# Designing a minibinder against a DUF6841 domain protein

A tryptophan sits on a helix of the target, a DUF6841 domain-containing protein from Leptolyngbyaceae, among isoleucines and alanines, with lysines and arginines nearby. A helical minibinder of 67 residues is modelled against this surface. Every structure and outcome here is computed, and none comes from a binding experiment.

Target sequence: MNDAFTNSKTIASDPLILETFQDYAEAFETLDPSVILPFYQYPAILISEQKPVKITNKIIGWAAFKIAMTRLKRRGYDHSKTESLEVRQVRDNLAIITGTVIRYKKDNSELERFDLNYTLRKVKSDWKIIVGTLLEVAEKSA

Starting binder: MTKAEKVEELKKLGKGGKQLAKDLVNLFFNQYSSSDEELYLSEEEIKDIDEDVLESHYQMAKKIVNS

Backbone model:
């Protein structure tokens, strides 16, 4: 049977991959470390242009997220939008998500913008983050 | 306890022999420090610390050391 409604090539291997990441992105907006800790499988790694942060367990994860989220709150963070999310399931238990995340203040002014690359591993029946990469979008030279 | 005094107490808790406390304290200092000096924060960097964050990390480090 041909499904004409899905005319484009899609990333619809396991729909739970994208759903999990979207739930994570929504949970992140709470700025509560305890809400986002369950989305990770430990050890996990957070990567940026700065020194990588190795999160060996929930306690270290809590500490890292508490610092990051408090800074974000002080800078006026209110909400995020993700754009151009692409899911590639590379193995039965391994997936990569790429795209862009834009963080906004309450008045919808842009706070910061990153290219994102997240690696998820299926643990039993759940997809968990094991690597999260956020790279600041470079300013174009004029 | 002043913010600066609490930072010094936190540093001491990281030296108490518990690896998890050391890792927690190292994470805290690495997130606030711009220098290469180990476990060092300038006066300006200490002022930038959110007191609620410092208190929560301090209490967690104490819990680890006393466990």
């Amino acid at each position: 049977m041909n499904d004409a409604f899905t005319n484009s090539k899609t990333i619809a291997s396991d729909p739970l991959i994208l759903e999990t990441f979207q739930d994570y992105a929504e949970a992140f907006e709470t700025l509560d470390p305890s809400v986002i800790l369950p989305f990770y499988q430990y050890p996990a790694i957070l990567i940026s242009e700065q020194k990588p942060v190795k999160i060996t367990n929930k306690i270290i994860g809590w500490a890292a997220f508490k610092i990051a989220m408090t800074r974000l709150k002080r800078r006026g963070y209110d909400h995020s939008k993700t754009e151009s999310l692409e899911v590639r399931q590379v193995r039965d238990n391994l997936a990569i998500i790429t795209g862009t995340v834009i963080r906004y203040k309450k008045d919808n002014s842009e706070l910061e913008r990153f290219d994102l690359n997240y690696t998820l591993r299926k643990v039993k029946s759940d997809w968990k983050i094991i690597v999260g990469t956020l790279l600041e979008v470079a300013e174009k030279s004029a | 306890m002043t913010k600066a005094e609490k930072v010094e107490e936190l540093k001491k808790l990281g030296k108490g022999g518990k690896q998890l406390a050391k890792d927690l304290v190292n994470l805290f200092f690495n997130q606030y420090s711009s220098s290469d000096e180990e476990l060092y924060l300038s006066e300006e960097e200490i002022k930038d610390i959110d007191e609620d964050v410092l208190e929560s990390h301090y209490q967690m480090a104490k819990k680890i050391v006393n466990s």

At the start, the binder's second helix lays L20, D23, L27, Q31 and Y32 along the target's I59, I60, A63, A64, I67 and R71. Its fourth helix contributes V53, S56, H57 and M60, while D48 and D50, between those helices, reach the target's R74 and T70. All mutations are in the binder, and each variant is made from and compared with the baseline, the best design so far.

## L20K/V53A

Does L20K/V53A undermine what the baseline already does well?

Result: Yes, predicted binding is far weaker.

In the baseline, L20 rests against the target's I59 and I60, and the binder's V53 against I67 and T70. Lysine brings charge to a greasy patch, and alanine offers less surface than valine. The variant cannot be placed reliably on the target, and either mutation could be responsible.

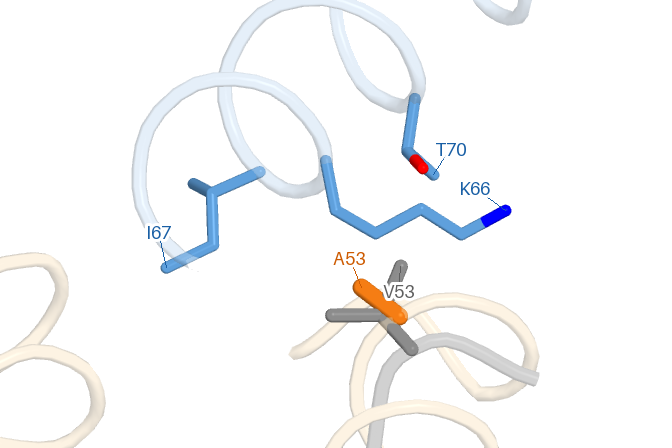
V53A is shown near the target's K66, I67 and T70, with the old side chain gray, the new one orange and target residues blue. Here and below, any dashes link polar atoms that lie close in one sampled model; the discussion ignores those that don't recur across predictions.

## D48P

Is predicted binding tighter, looser or the same with D48P?

Result: Looser.

D48, in the third helix, holds the target's R74 through a salt bridge and a backbone hydrogen bond. Proline has no charge and restricts the backbone, so it may disturb both. No dependable binding mode emerges.

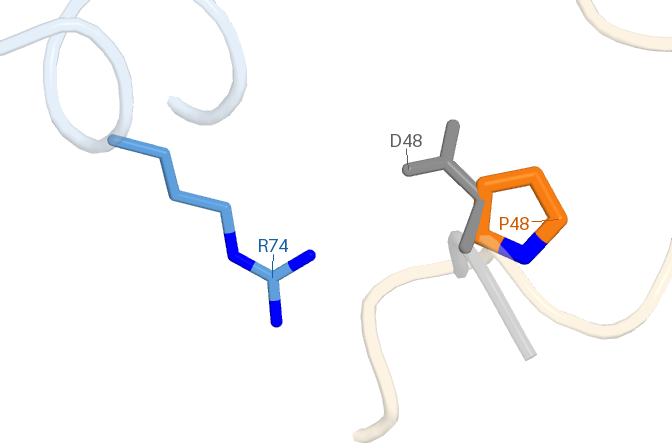
D48P is shown with the target's R74.

## S56T

Does S56T improve recognition of the target?

Result: Yes, predicted recognition improves, and this variant becomes the baseline.

Serine and threonine both lie against the target's W62. Threonine's extra methyl group plausibly covers the indole ring better. The gain comes even though the binder's H57 loses contact with K66 and its M60 with I59.

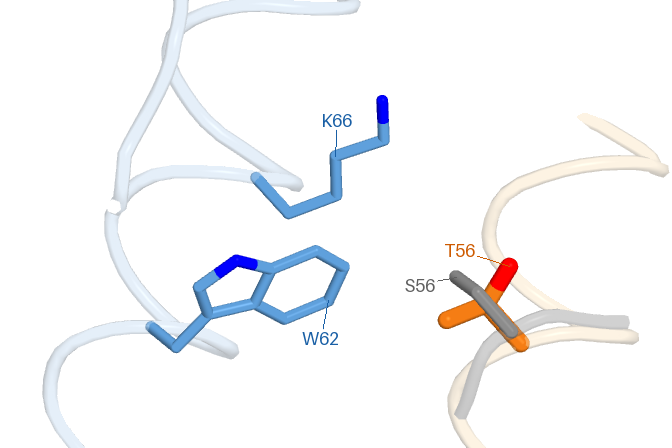
S56T is shown beside the target's W62 and K66.

## L24E

Does L24E compromise the baseline's hold on the target?

Result: Yes, the predicted hold is much weaker.

L24, on the second helix, leans on the target's I60. A carboxylate is costly to bury against an isoleucine, which may be why the model finds no convincing placement for this variant.

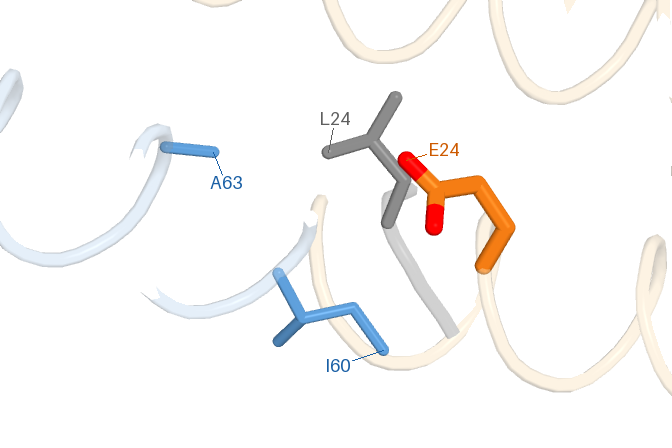
L24E is shown with the target's I60 and A63.

## F28Y/Q31A

What is the verdict on F28Y/Q31A: tighter, looser or unchanged?

Result: Much looser, by prediction.

Both positions are on the second helix. F28 only grazes the target's I67, whereas tyrosine makes fuller contact. A31 keeps the contact with I67 and the backbone hydrogen bond to R71 that Q31 has. The contacts therefore do not explain the drop, and neither mutation can be singled out.

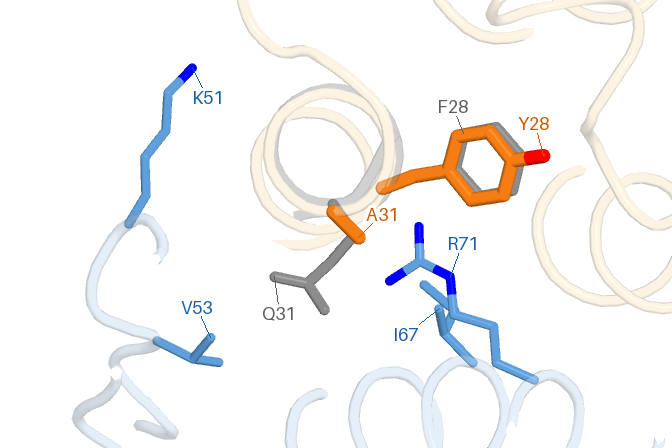
Q31A and F28Y are shown among the target's K51, V53, I67 and R71.

## L20N/L24Y

Does L20N/L24Y help the binder recognize its target?

Result: No, predicted recognition worsens sharply.

The two leucines together cover the target's I59 and I60. Asparagine is shorter and polar, and tyrosine is bulkier, so the pair probably spoils a close nonpolar fit. The modelled complex is too uncertain to show new contacts or divide the blame.

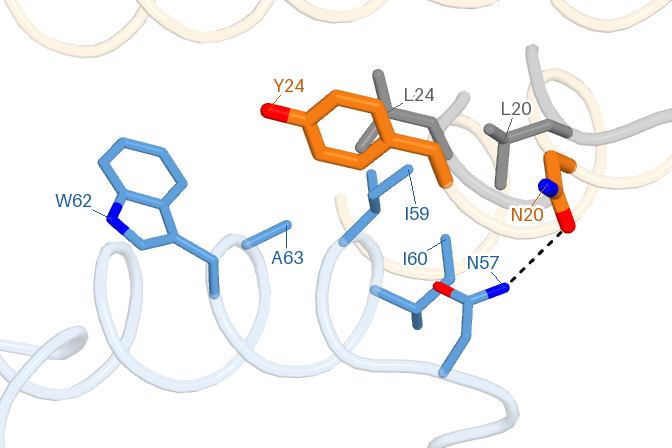
L24Y and L20N are shown with the target's N57, I59, I60, W62 and A63.

## F28L/S35T

Does F28L/S35T undermine the existing interface?

Result: No, it is predicted to build on it, and both mutations carry forward.

Little changes at the mutated positions. L28 skims the target's I67 as phenylalanine does, and T35, in a loop, keeps serine's backbone hydrogen bond to K51. Elsewhere, salt bridges form from the binder's D50 to R74 and from its D52 to K66, while H57 loses its hydrogen bond to the backbone of the target's A63. A small repositioning may account for the gain, but neither mutation is tested alone.

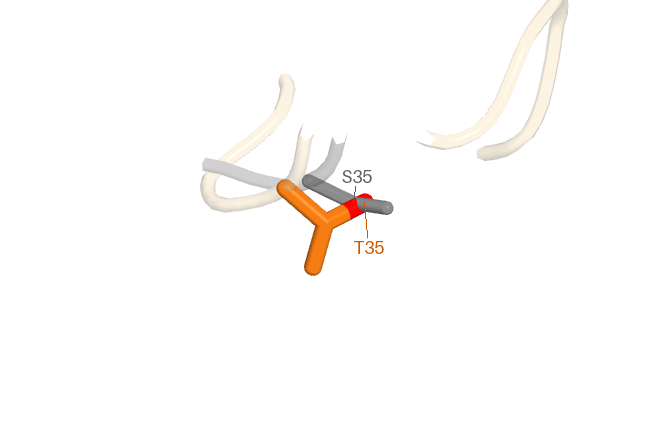
S35T is shown with no target residue near enough to be drawn.

## Y32D

Should binding be tighter, looser or the same with Y32D?

Result: It is predicted to be far looser.

Y32, on the second helix, lies against the target's I67 and R71. Aspartate might seem a natural partner for arginine, but it gives up the broad ring and puts charge near an isoleucine. The variant has no trustworthy docked position, suggesting that coverage matters more here than opposite charge.

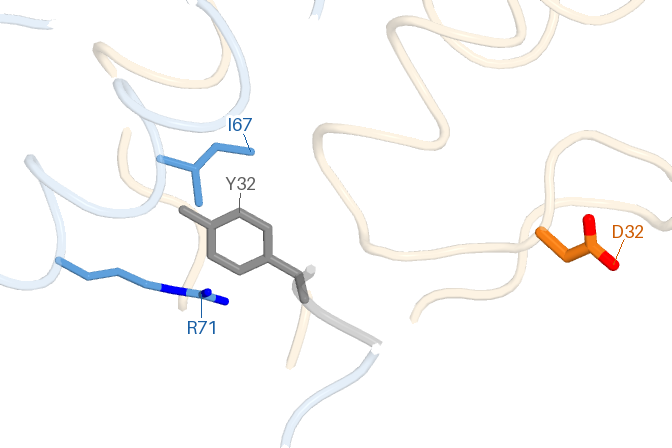
Y32D is shown with the target's I67 and R71, the variant overlaid on the earlier design's pose.

## H57F

Does H57F confer better recognition?

Result: Yes, recognition is predicted to improve, and F57 joins the baseline.

On the fourth helix, histidine and phenylalanine both contact the target's A63 and I67. Histidine has already lost its hydrogen bond to A63, so a wholly nonpolar ring likely suits this spot at little cost. The salt bridge from the binder's D50 to R74 disappears, yet the design still gains.

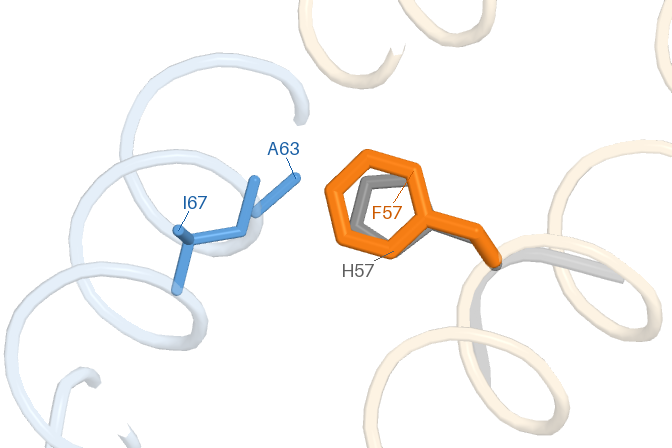
H57F is shown against the target's A63 and I67.

## L27N/T35V

Does L27N/T35V erode what the baseline has gained?

Result: Yes, predicted binding falls a long way.

L27 spans the target's A63 and A64, but asparagine reaches only A64. V35 retains the backbone hydrogen bond to K51. The binder's Q31 loses a side-chain hydrogen bond that it makes to R71 in the current baseline. New contacts, from L28 to I67, Q31 to the target's V53 and D50 to R74, do not compensate. A polar amide over the alanines is a plausible cause, though T35V may contribute.

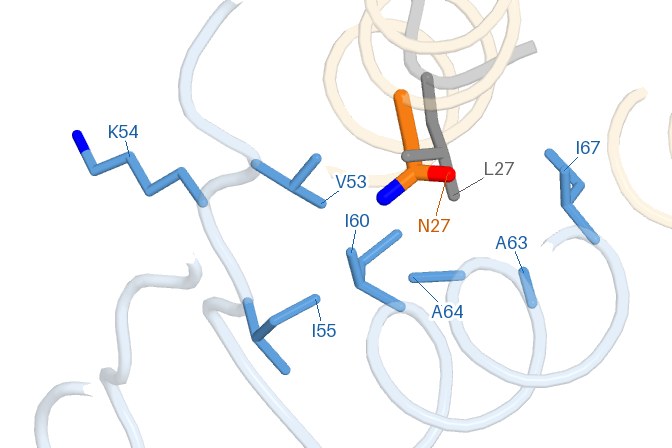
L27N is shown with the target's V53, K54, I55, I60, A63, A64 and I67.

## L20N/N30Y

Tighter, looser or the same: how does L20N/N30Y fare?

Result: Looser, in the model.

N20 trades leucine's contacts with the target's I59 and I60 for a hydrogen bond to the target's N57. Further along the second helix, Y30 keeps asparagine's contact with K51, adds P52 and hydrogen-bonds to that proline's backbone. These additions apparently fail to repay the lost nonpolar cover, although the effect of Y30 alone is unknown.

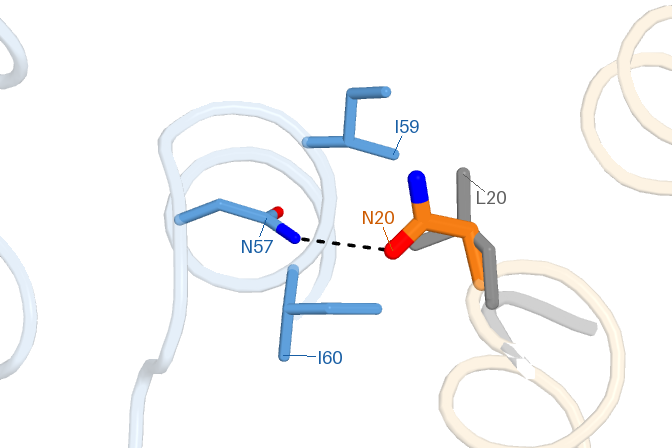
L20N is shown near the target's N57, I59 and I60.

## D50Q

Is the target recognized better with D50Q?

Result: No, predicted recognition is much worse.

D50 sits in the loop before the fourth helix and touches the target's T70. Glutamine is longer and neutral, and the variant finds no reliable placement. Aspartate may shape the loop or complement the positive charge nearby, but the baseline has no salt bridge here to lose.

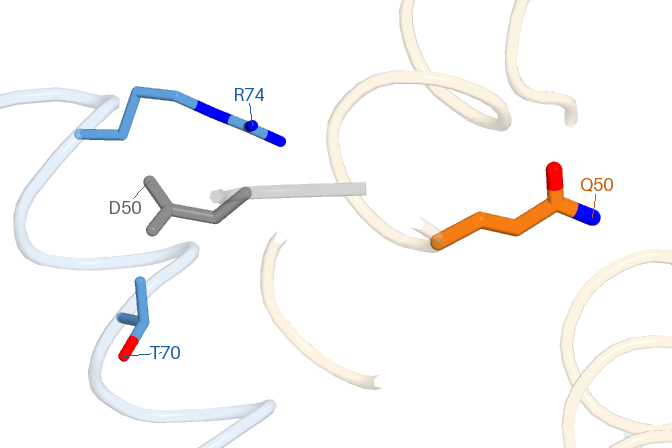
D50Q is shown with the target's T70 and R74, the variant superimposed on the earlier design's pose.

## S33E

Does S33E weaken the baseline's grip?

Result: Yes, the computed grip weakens greatly.

Neither serine nor glutamate at this loop position makes lasting contact with the target. Yet the binder's L24 leaves I60, Y32 leaves I67, and Q31 loses its backbone hydrogen bond to R71. The effect seems indirect: serine may help set the end of the second helix.

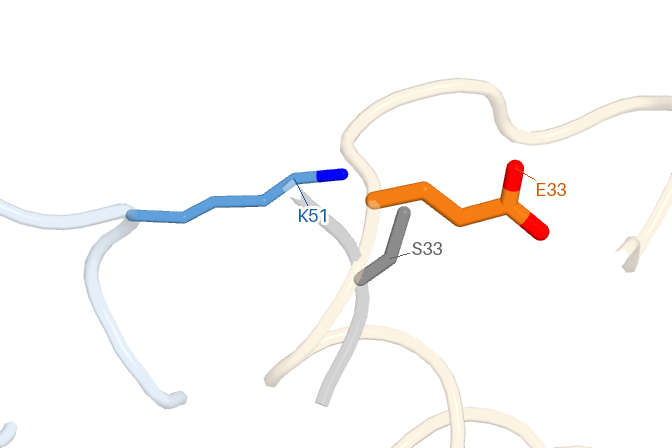
S33E is shown with the target's K51.

## V53Q

Does V53Q make binding tighter, looser or no different?

Result: The prediction is far looser.

The binder's V53, on the fourth helix, now rests on the target's T70. Glutamine gives up that contact and only brushes I67. The binder's Q31 loses its hydrogen bonds to R71 and Y32 comes away from I67, although the D50 salt bridge to R74 returns. Since the variant carrying alanine here also fares badly, the position may need valine's compact, branched bulk.

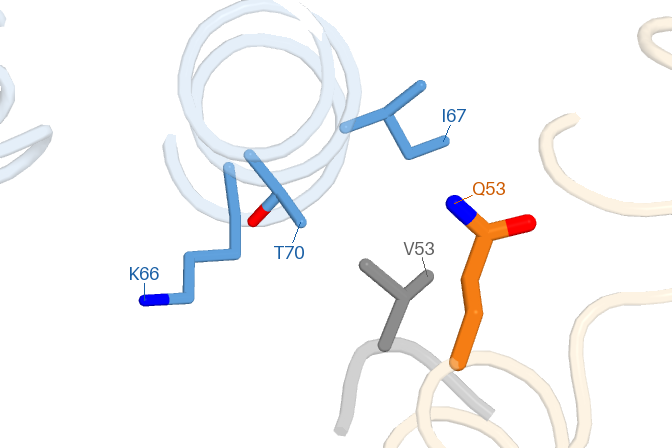
V53Q is shown near the target's K66, I67 and T70.

## S34E

Does S34E sharpen recognition of the target?

Result: No, predicted recognition is about the same, and the baseline stands.

This loop position makes no sustained contact with the target as either serine or glutamate. The charge probably stays in solvent. The same substitution is very costly at position 33, so neighboring residues can differ greatly in tolerance.

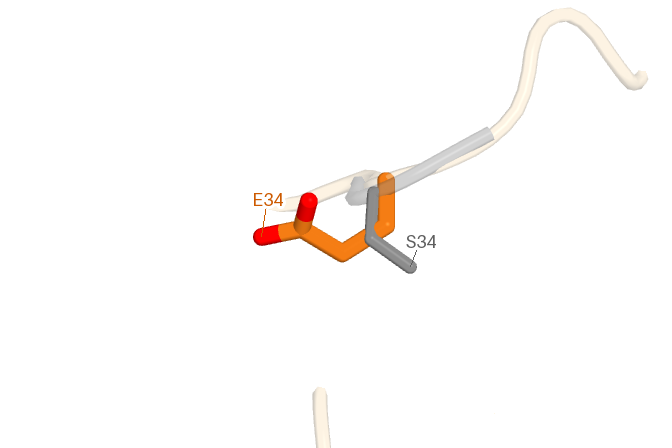
S34E is shown with no target residue within drawing range.

## D36N

Does D36N undermine the baseline?

Result: No, it roughly keeps pace in predicted binding, but is not carried forward.

Aspartate and asparagine in this loop both make only glancing contact with the target's K51, so the charge appears to matter little. The binder's D50 regains its salt bridge to R74 without evident benefit.

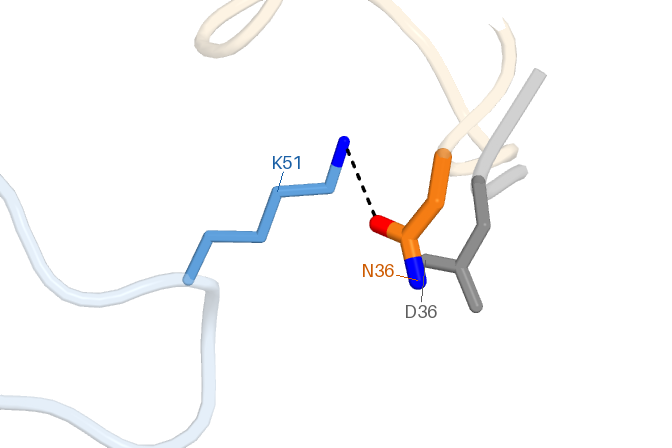
D36N is shown with the target's K51.

## The resulting design

The best design carries F28L/S35T/S56T/H57F. Its modelled interface is confident, and it is predicted to bind far better than the starting binder.

Final binder: MTKAEKVEELKKLGKGGKQLAKDLVNLLFNQYSSTDEELYLSEEEIKDIDEDVLETFYQMAKKIVNS

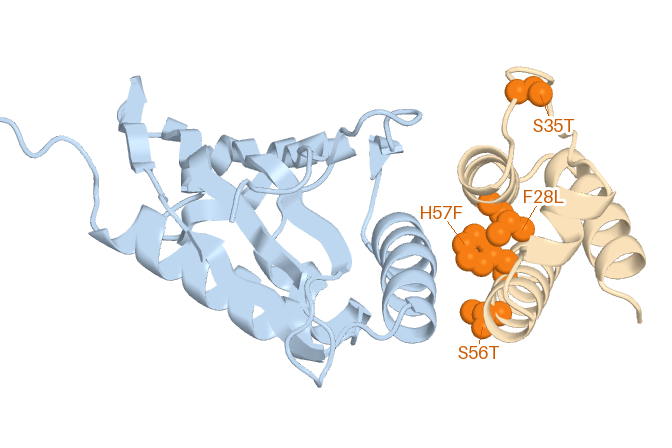
The whole complex is shown with the target pale blue, the binder pale orange and side chains that differ from the start as orange spheres.

## What this target wants

The predictions favor nonpolar cover along the target's helix: leucines at binder positions 20, 24 and 27 over I59, I60, A63 and A64, phenylalanine at 57 over A63 and I67, and tyrosine at 32 across I67 and R71. They prefer threonine to serine at 56, which meets W62 alongside M60, and favor keeping valine at 53 against T70. L28 and T35 are supported only as a pair.

Around this core, the favored design has Q31 hydrogen-bonded to R71, D48 paired with R74, D52 paired with K66, and D50 beside T70. The salt bridge from D50 to R74 comes and goes without tracking the outcome.

The predictions argue against polar or charged replacements in the nonpolar core, proline at 48, glutamine at 50 and glutamate at 33. Loop positions 34 and 36 tolerate the changes tried but offer no predicted gain.